# Side-chain changes in a nanobody against a Cytophagia DUF4286 protein

The starting design is a 119-residue nanobody (VHH) that sits against a largely helical surface of its target, a DUF4286 domain-containing protein from Cytophagia.

Target sequence: MILYNTTYSVADEVAADWLRWMKRFFLPAVMATELPVSHKILRLLTELDNGGTTYSVQLDFTTMADYAAYQQYHADALRERIQHRFGNQFISFDTLLEEA

Starting design: EVQLVESGGGLVQPGGSLTLSCAASGFTYIIFERAWYRQAPGKKRELVAGILKSGRHDYMDSVKGRFTISRDNAKNSVYLQMNSLRAEDTAVYYCAAEVILRYKVELYWGQGTLVTVSS

Backbone model:
Amino acid sequence: MILYNTTYSVADEVAADWLRWMKRFFLPAVMATELPVSHKILRLLTELDNGGTTYSVQLDFTTMADYAAYQQYHADALRERIQHRFGNQFISFDTLLEEA
Amino acid sequence: EVQLVESGGGLVQPGGSLTLSCAASGFTYIIFERAWYRQAPGKKRELVAGILKSGRHDYMDSVKGRFTISRDNAKNSVYLQMNSLRAEDTAVYYCAAEVILRYKVELYWGQGTLVTVSS
């Protein structure tokens, strides 16, 4: 199982909107690709109170080939959706992991 | 040939109502999301309402309670019921359709229909 994690730091004033939109529209779009087999979104509990809220968005892929296809055909378009809606109100970074 | 055709725009007084319609044709794939966007002069195009094939929907904050999005899968059409219209709702309204497949993403737009809210 391949875990594709994206960590988002989202400005507090839009965090509730961001989370609602991610759950109602973004993640359904991700799963509509039929490449990831499951997903999870987690909130960081031990963060600094500095005006941002941190979330982990996790996608599980059965194979590296499915992950590669996701990156090749969908990742840019899906990232653009987030950018269009929330612009400069978040930053993010990705981590690719496998079960040990 | 893929087409999205909007209709129902026009001139209406403040407090009035309009129903926008968008018929889709020529699609060989299931459309994942149908949406309405609008663009007022001098402003960026903004999402007004979206509805997924599952029926899940959402609205921008300024239209919640006044606008209702719905879809009729048998007619391959999406509707926007706009009530309690205000001058700030004046814009060109665009229908959009998004197709998501395993190896393909496509976004389609209609030509737009003008809504003018004026006394």

All structures and binding outcomes here are computed predictions, not measurements. Numbering runs sequentially along each chain and follows no antibody scheme.

Binder F32 in CDR1 and I100 in CDR3 share a patch formed by target P28, A29, A32 and T33. Further along CDR3, binder residues reach target E34, L35, D66, A69, Y73 and H74. CDR2 lies over target R24 and F25, while binder E33 and E98 form salt bridges with target R81.

Each variant changes the binder and is compared with the current lead, initially the starting design. Changes carry forward only when a variant takes the lead.

## 1. R56Q, L101W and Y103L

Binder R56 in CDR2 lies against the like-charged target R24. In CDR3, the L101 backbone hydrogen-bonds to target H74, and Y103 rests on target A69 and Y73. With all three replaced, predicted affinity is lower. The binder cannot be placed reliably, so any relief of charge repulsion cannot be separated from the effects of reshaping CDR3.

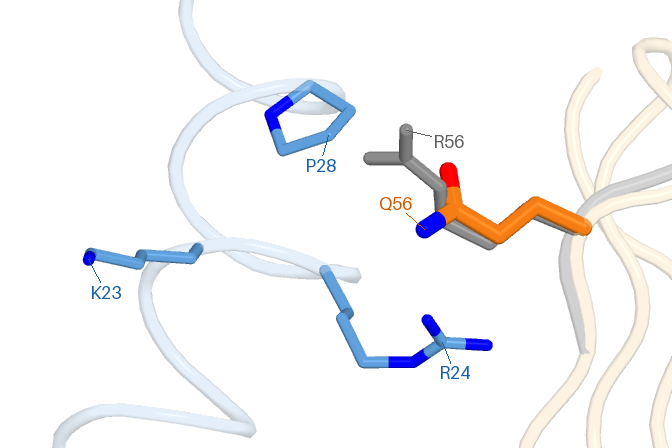
R56Q is overlaid on the lead's pose near target K23, R24 and P28, with the old side chain gray, the new one orange and target residues blue. Here and below, any dashes link polar atoms that lie close in one sampled model; some don't hold up in repeat predictions, and the text doesn't count them.

## 2. R56K, R102Q and Y103W

Alongside R56 and Y103, this variant changes binder R102, which touches target L35, pairs with D66 and hydrogen-bonds to the E34 backbone and H74. It underperforms in silico, and its pose is uncertain. Removing a positive charge near acidic target residues may contribute, as may the bulkier ring at 103.

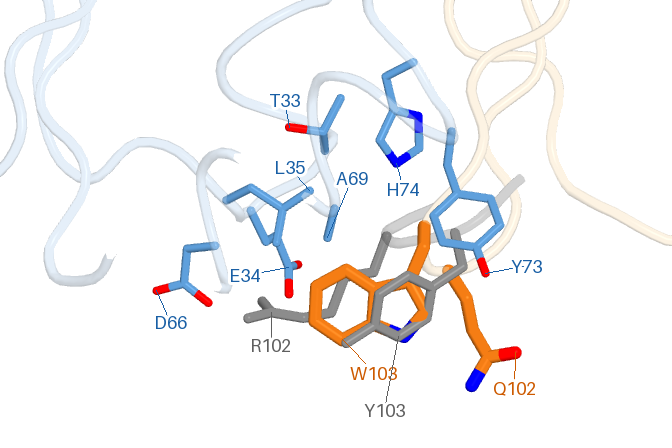
Y103W and R102Q are shown with target E34, L35, D66, A69 and Y73.

## 3. I100L

Binder I100 nestles against target A29, A32 and T33. Substituting its isomer leucine is predicted to impair binding, and no dependable pose emerges. Since both residues are hydrophobic and equal in size, shape is the likely issue: isoleucine branches nearer the backbone, which may suit these small target side chains.

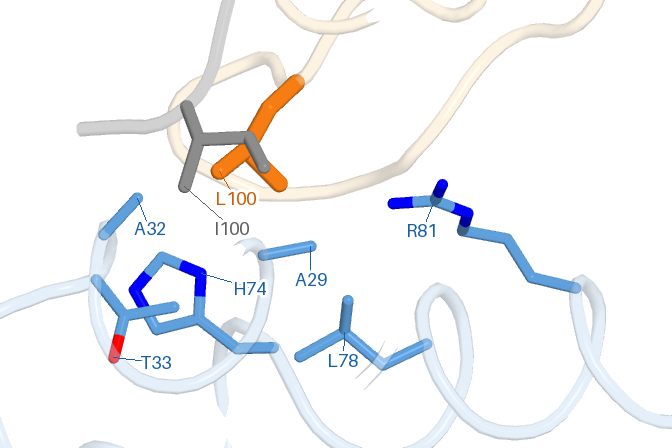
I100L is shown among target A29, A32, T33 and H74.

## 4. E33F and I100S

Binder E33 in CDR1 pairs with target R81, while I100 covers the patch around target A29. The predicted effect of replacing both is negative, with no trustworthy placement. Phenylalanine cannot form a salt bridge and serine offers little nonpolar surface, so either change could be responsible.

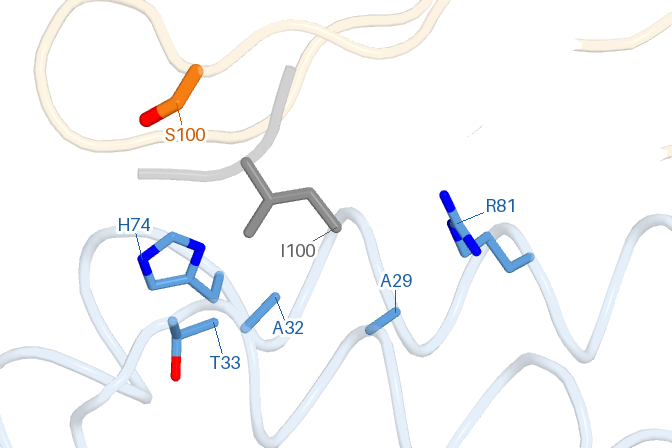
I100S is overlaid on the lead's pose beside target A29, A32, T33 and R81.

## 5. I100S

Here serine alone replaces the isoleucine that meets target A29, A32 and T33. The variant is inferior by the score, and its contacts are unresolved. A short polar side chain probably leaves this mostly nonpolar patch poorly covered.

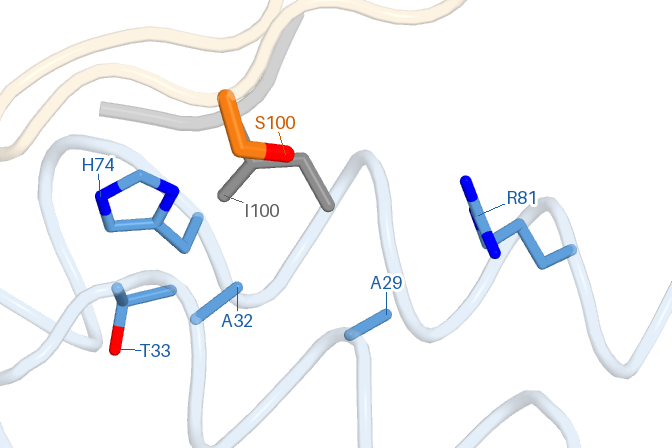
I100S, superimposed on the lead's pose, appears with target A29, A32 and T33.

## 6. R102E

This change reverses the charge of binder R102, the partner of target D66 and the E34 backbone. Predicted affinity falls. No reliable complex is obtained, but repulsion is a plausible cause, because glutamate would bring negative charge toward acidic target residues.

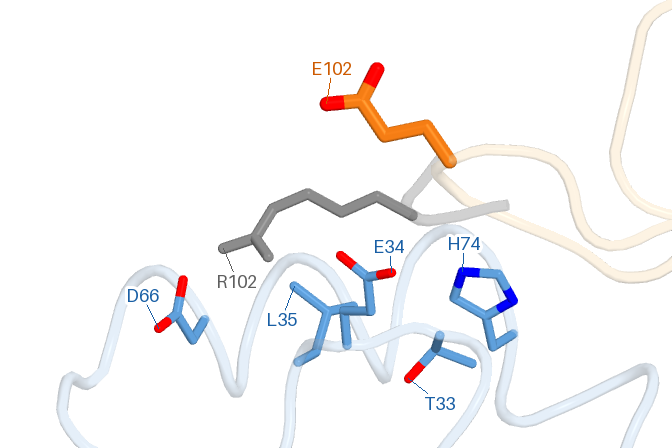
R102E is laid onto the lead's pose near target E34, L35 and D66.

## 7. L52D, H57Y and I100L

In CDR2, binder L52 contacts target F25 and the H57 backbone bonds to target R24; I100 sits by target A29. The combination underperforms in silico and leaves the binding geometry unclear. Leucine at 100 is already unfavorable alone, and a charged aspartate beside an aromatic ring may add a penalty.

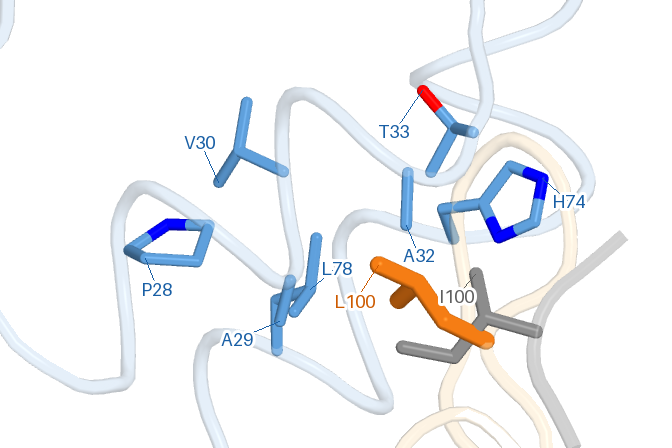
I100L is superimposed on the lead's pose among target P28, A29, A32 and T33.

## 8. G50A and Y103R

Binder G50 in CDR2 only grazes target F25, whereas Y103 lies against target A69 and Y73. Together these changes are predicted to impair binding. The pose is uncertain, leaving both crowding by the added methyl group and loss of aromatic packing as possible explanations.

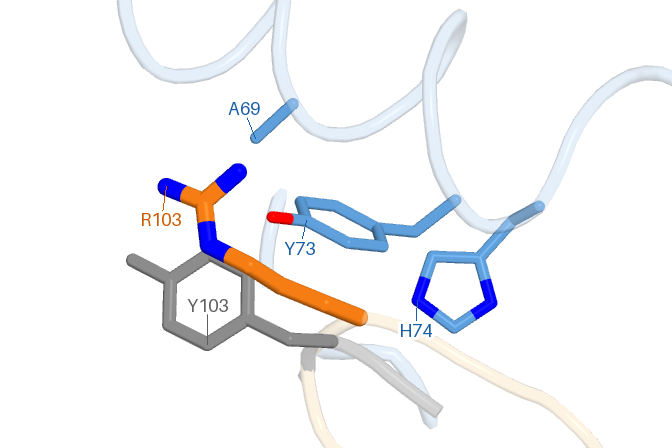
Y103R is overlaid on the lead's pose beside target A69, Y73 and H74.

## 9. F32Y and L101V

Binder F32 covers target P28, A29 and A32, and L101 engages target H74 through its backbone. Predicted affinity is lower for this pair, with no well-defined placement. The tyrosine hydroxyl may suit the nonpolar patch poorly, or valine's branching may distort the CDR3 backbone.

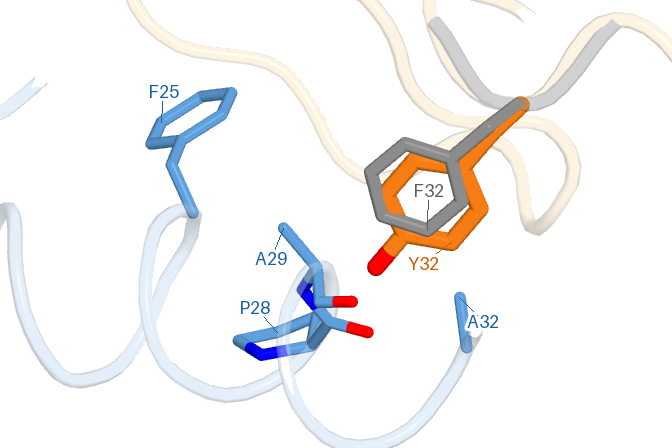
F32Y is laid onto the lead's pose near target F25, P28, A29 and A32.

## 10. V105H

Binder V105 in CDR3 touches target H74. With histidine in its place, predicted affinity is far higher, and the variant becomes the current lead.

H105 hydrogen-bonds to target H74 and lies against H74, A77 and L78. The imidazole ring probably helps by combining a polar bond with broader coverage of the helix than valine can give. Distant contacts also appear: a backbone bond between binder L47 and target H84, another from the binder Y59 backbone to target R85, and a salt bridge from binder K64 to target D17. These suggest that the whole nanobody settles differently.

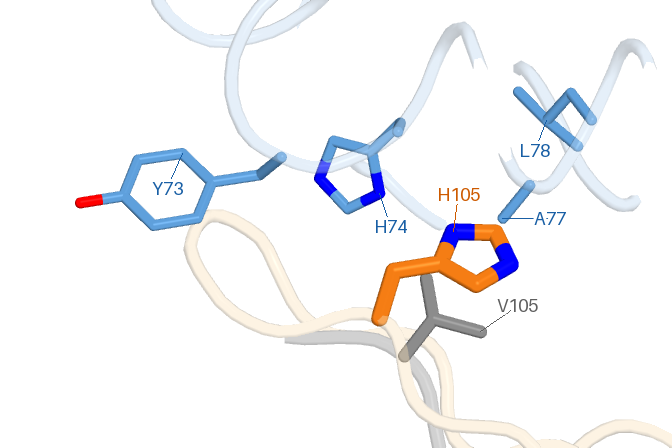
V105H is shown with target Y73, H74, A77 and L78.

## 11. Y103R, K104G and H105S

Binder Y103 contacts target A69 and Y73, binder K104 brushes target Y73 and H74, and binder H105 spans target H74, A77 and L78. Replacing all three has a strongly negative predicted effect, and the pose becomes unreliable. Losing both rings plausibly strips away helix packing, while glycine may loosen the loop.

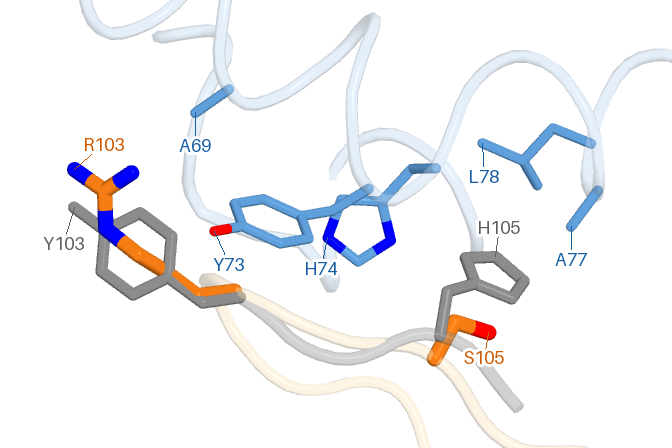
H105S and Y103R appear beside target A69, Y73, H74, A77 and L78.

## 12. H57A and I100S

In the current lead, binder H57 only skims target R24 and F25, while I100 still meets target A29, A32 and T33. This variant is far inferior by the score and cannot be positioned with confidence. I100S is the likelier cause, given its earlier effect alone, although H57A may contribute.

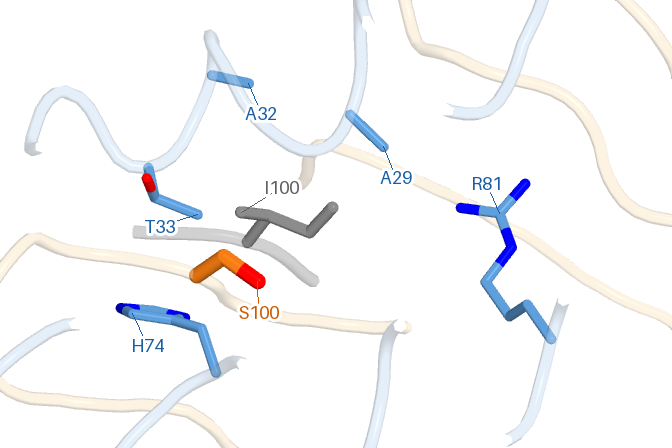
I100S is shown near target A29, A32 and T33.

## 13. K53I, R56T and H57S

Within CDR2, binder K53 has no persistent target contact and H57 only marginal ones. R56 lies against target R24 and F25 and bonds to the R24 backbone, placing like charges close together. The variant outperforms the current lead in silico, and all three changes carry forward.

T56 keeps the packing without the charge, the S57 backbone hydrogen-bonds to target R24, and I53 still has no steady partner. Reduced repulsion is a reasonable explanation, though no change is isolated. The gain comes despite binder L47 losing its bond to target H84 and its packing with R85, and binder Y59 losing its bond to target R85.

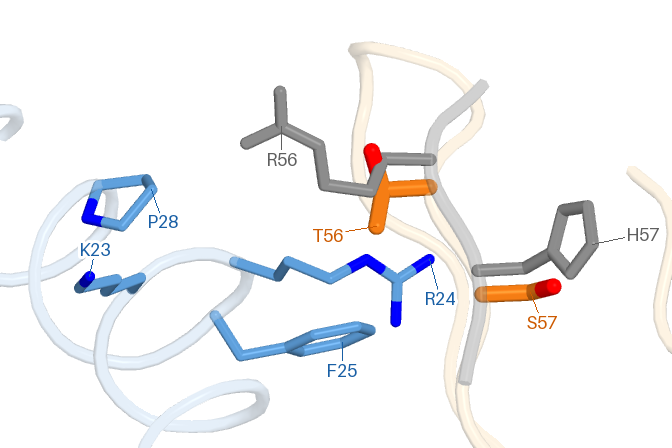
R56T and H57S are shown with target K23, R24, F25 and P28.

## 14. L101Y and K104R

Binder L101 bonds to target H74 through its backbone, and K104 lightly touches target Y73 and H74. Enlarging both side chains is predicted to impair binding. Y101 retains the backbone bond and R104 remains peripheral, so the contacts do not explain the decline.

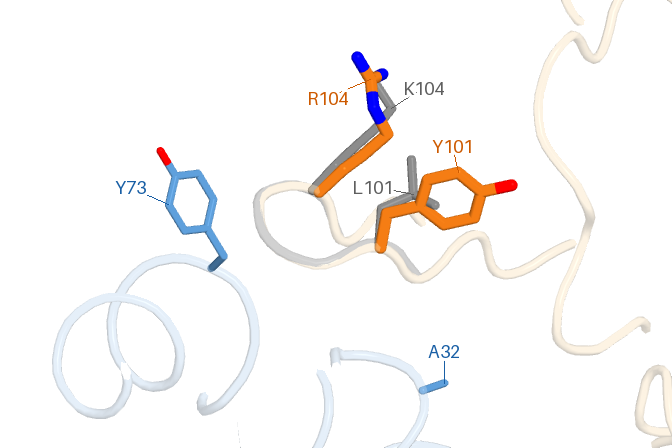
L101Y and K104R appear with target A32 and Y73.

## 15. F32I and T56Y

Binder F32 spans target P28, A29 and A32, and T56 rests against target R24 and F25. Predicted affinity is lower after these changes. Y56 keeps the same partners, but I32 makes only a glancing contact with target A32, and binder Y37 loses its packing against target H84. Reduced coverage at position 32 is the more apparent cause, though it is not tested alone.

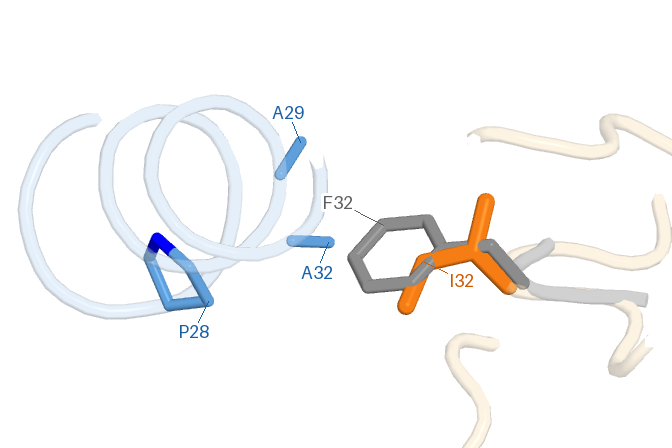
F32I is shown beside target P28, A29 and A32.

## 16. F32W and Y59D

Binder F32, over target P28, A29 and A32, now changes together with Y59, a CDR2 residue that just reaches target R85. The result is superior by the score and becomes the current lead.

W32 covers the same patch, and D59 remains marginal. In the binder framework, Y37 gains a hydrogen bond to target H84, while L47 and M60 gain contact with target R85. The larger indole may cover the nonpolar surface more fully, and aspartate may complement the nearby arginine, but their contributions cannot be separated.

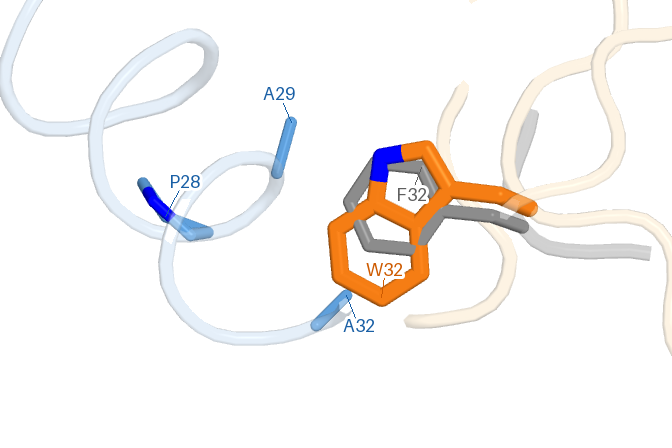
F32W is shown beside target P28, A29 and A32.

## 17. I100T, L101G and H105S

Binder I100 contacts target A29, A32 and T33, while L101 and H105 both bond to target H74. With smaller residues at all three positions, the variant underperforms by a wide margin in silico. No credible pose remains. Lost packing at 100 and 105, together with a more flexible backbone, could undermine the fit of CDR3.

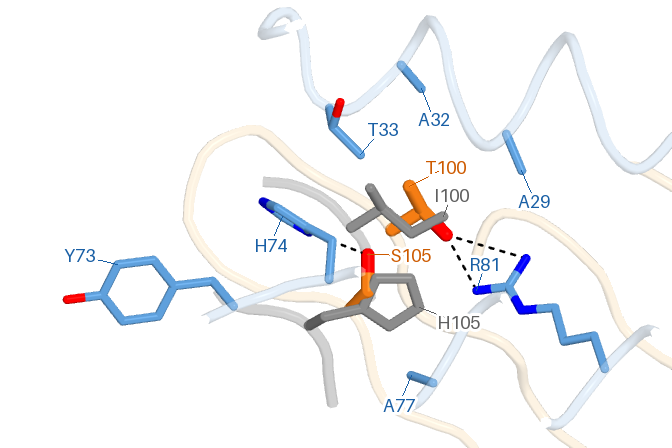
H105S and I100T appear among target A29, A32, T33, H74 and A77.

## 18. R102K

Binder R102 pairs with target D66, bonds to the E34 backbone and H74, and touches L35. Lysine leaves predicted affinity essentially unchanged, and the current lead keeps arginine. K102 preserves the contact with target L35 and the backbone bond to H74, but loses the other interactions. Given the earlier glutamate and glutamine variants, a long, positive side chain may matter more than those specific bonds.

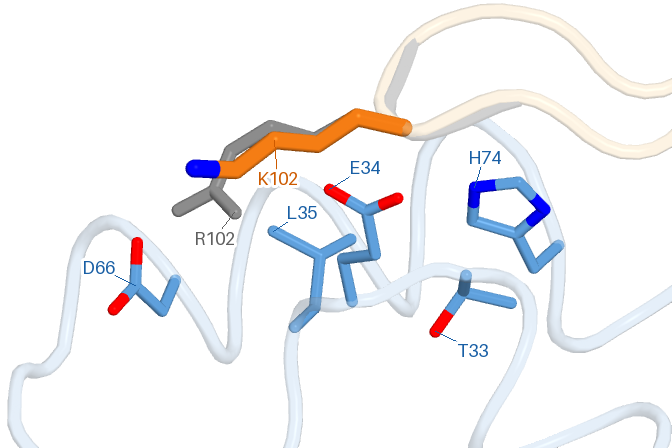
R102K is shown with target E34, L35, D66 and H74.

## 19. G50R and T56R

Binder G50 scarcely reaches target F25, and T56 lies against target R24 and F25. Arginine at both positions makes predicted affinity far lower.

R50 contacts target F25 but approaches target R81, and R56 keeps its packing while restoring positive charge beside target R24. Binder E98 gains a salt bridge with target R81, yet binder Y37 and L47 lose their contacts with target H84. Charge repulsion and displacement of the framework probably outweigh the new interactions.

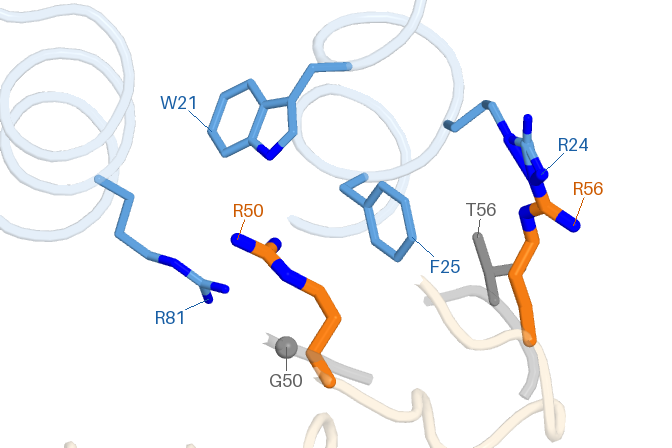
T56R and G50R are shown with target W21, R24, F25 and R81.

## Final design and what the predictions favor

The best design overall is variant 16, which carries F32W, K53I, R56T, H57S, Y59D and V105H. Its predicted affinity is far higher than that of the starting design, and its interface is modelled with confidence.

Final sequence: EVQLVESGGGLVQPGGSLTLSCAASGFTYIIWERAWYRQAPGKKRELVAGILISGTSDDMDSVKGRFTISRDNAKNSVYLQMNSLRAEDTAVYYCAAEVILRYKHELYWGQGTLVTVSS

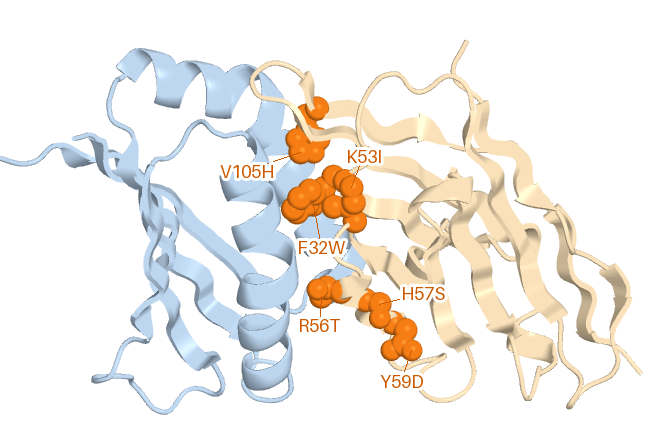
The final complex is shown with the target pale blue, the binder pale orange and side chains that differ from the start as orange spheres.

In CDR3, the predictions favor histidine at 105, which both bonds to and covers the target helix around H74 and is the only improvement traced to a single change. They favor isoleucine at 100 against target A29, A32 and T33, and arginine or lysine at 102 near target E34, L35 and D66. Tyrosine at 103 and a large aromatic at 32, tryptophan or phenylalanine, also appear preferred, although that evidence comes from combined changes.

Around target R24 and F25, the favored design uses leucine at 52 and small neutral residues at 56 and 57. Its acidic E33 and D58 pair with target R81 and R85 respectively, and its framework residues Y37, L47 and M60 extend the interface over target H84 and R85.

The predictions argue against leucine or serine at 100, negative charge at 102, and shrinking several CDR3 side chains together. They also disfavor adding arginines at 50 and 56 together, where the binder faces an already positive target surface.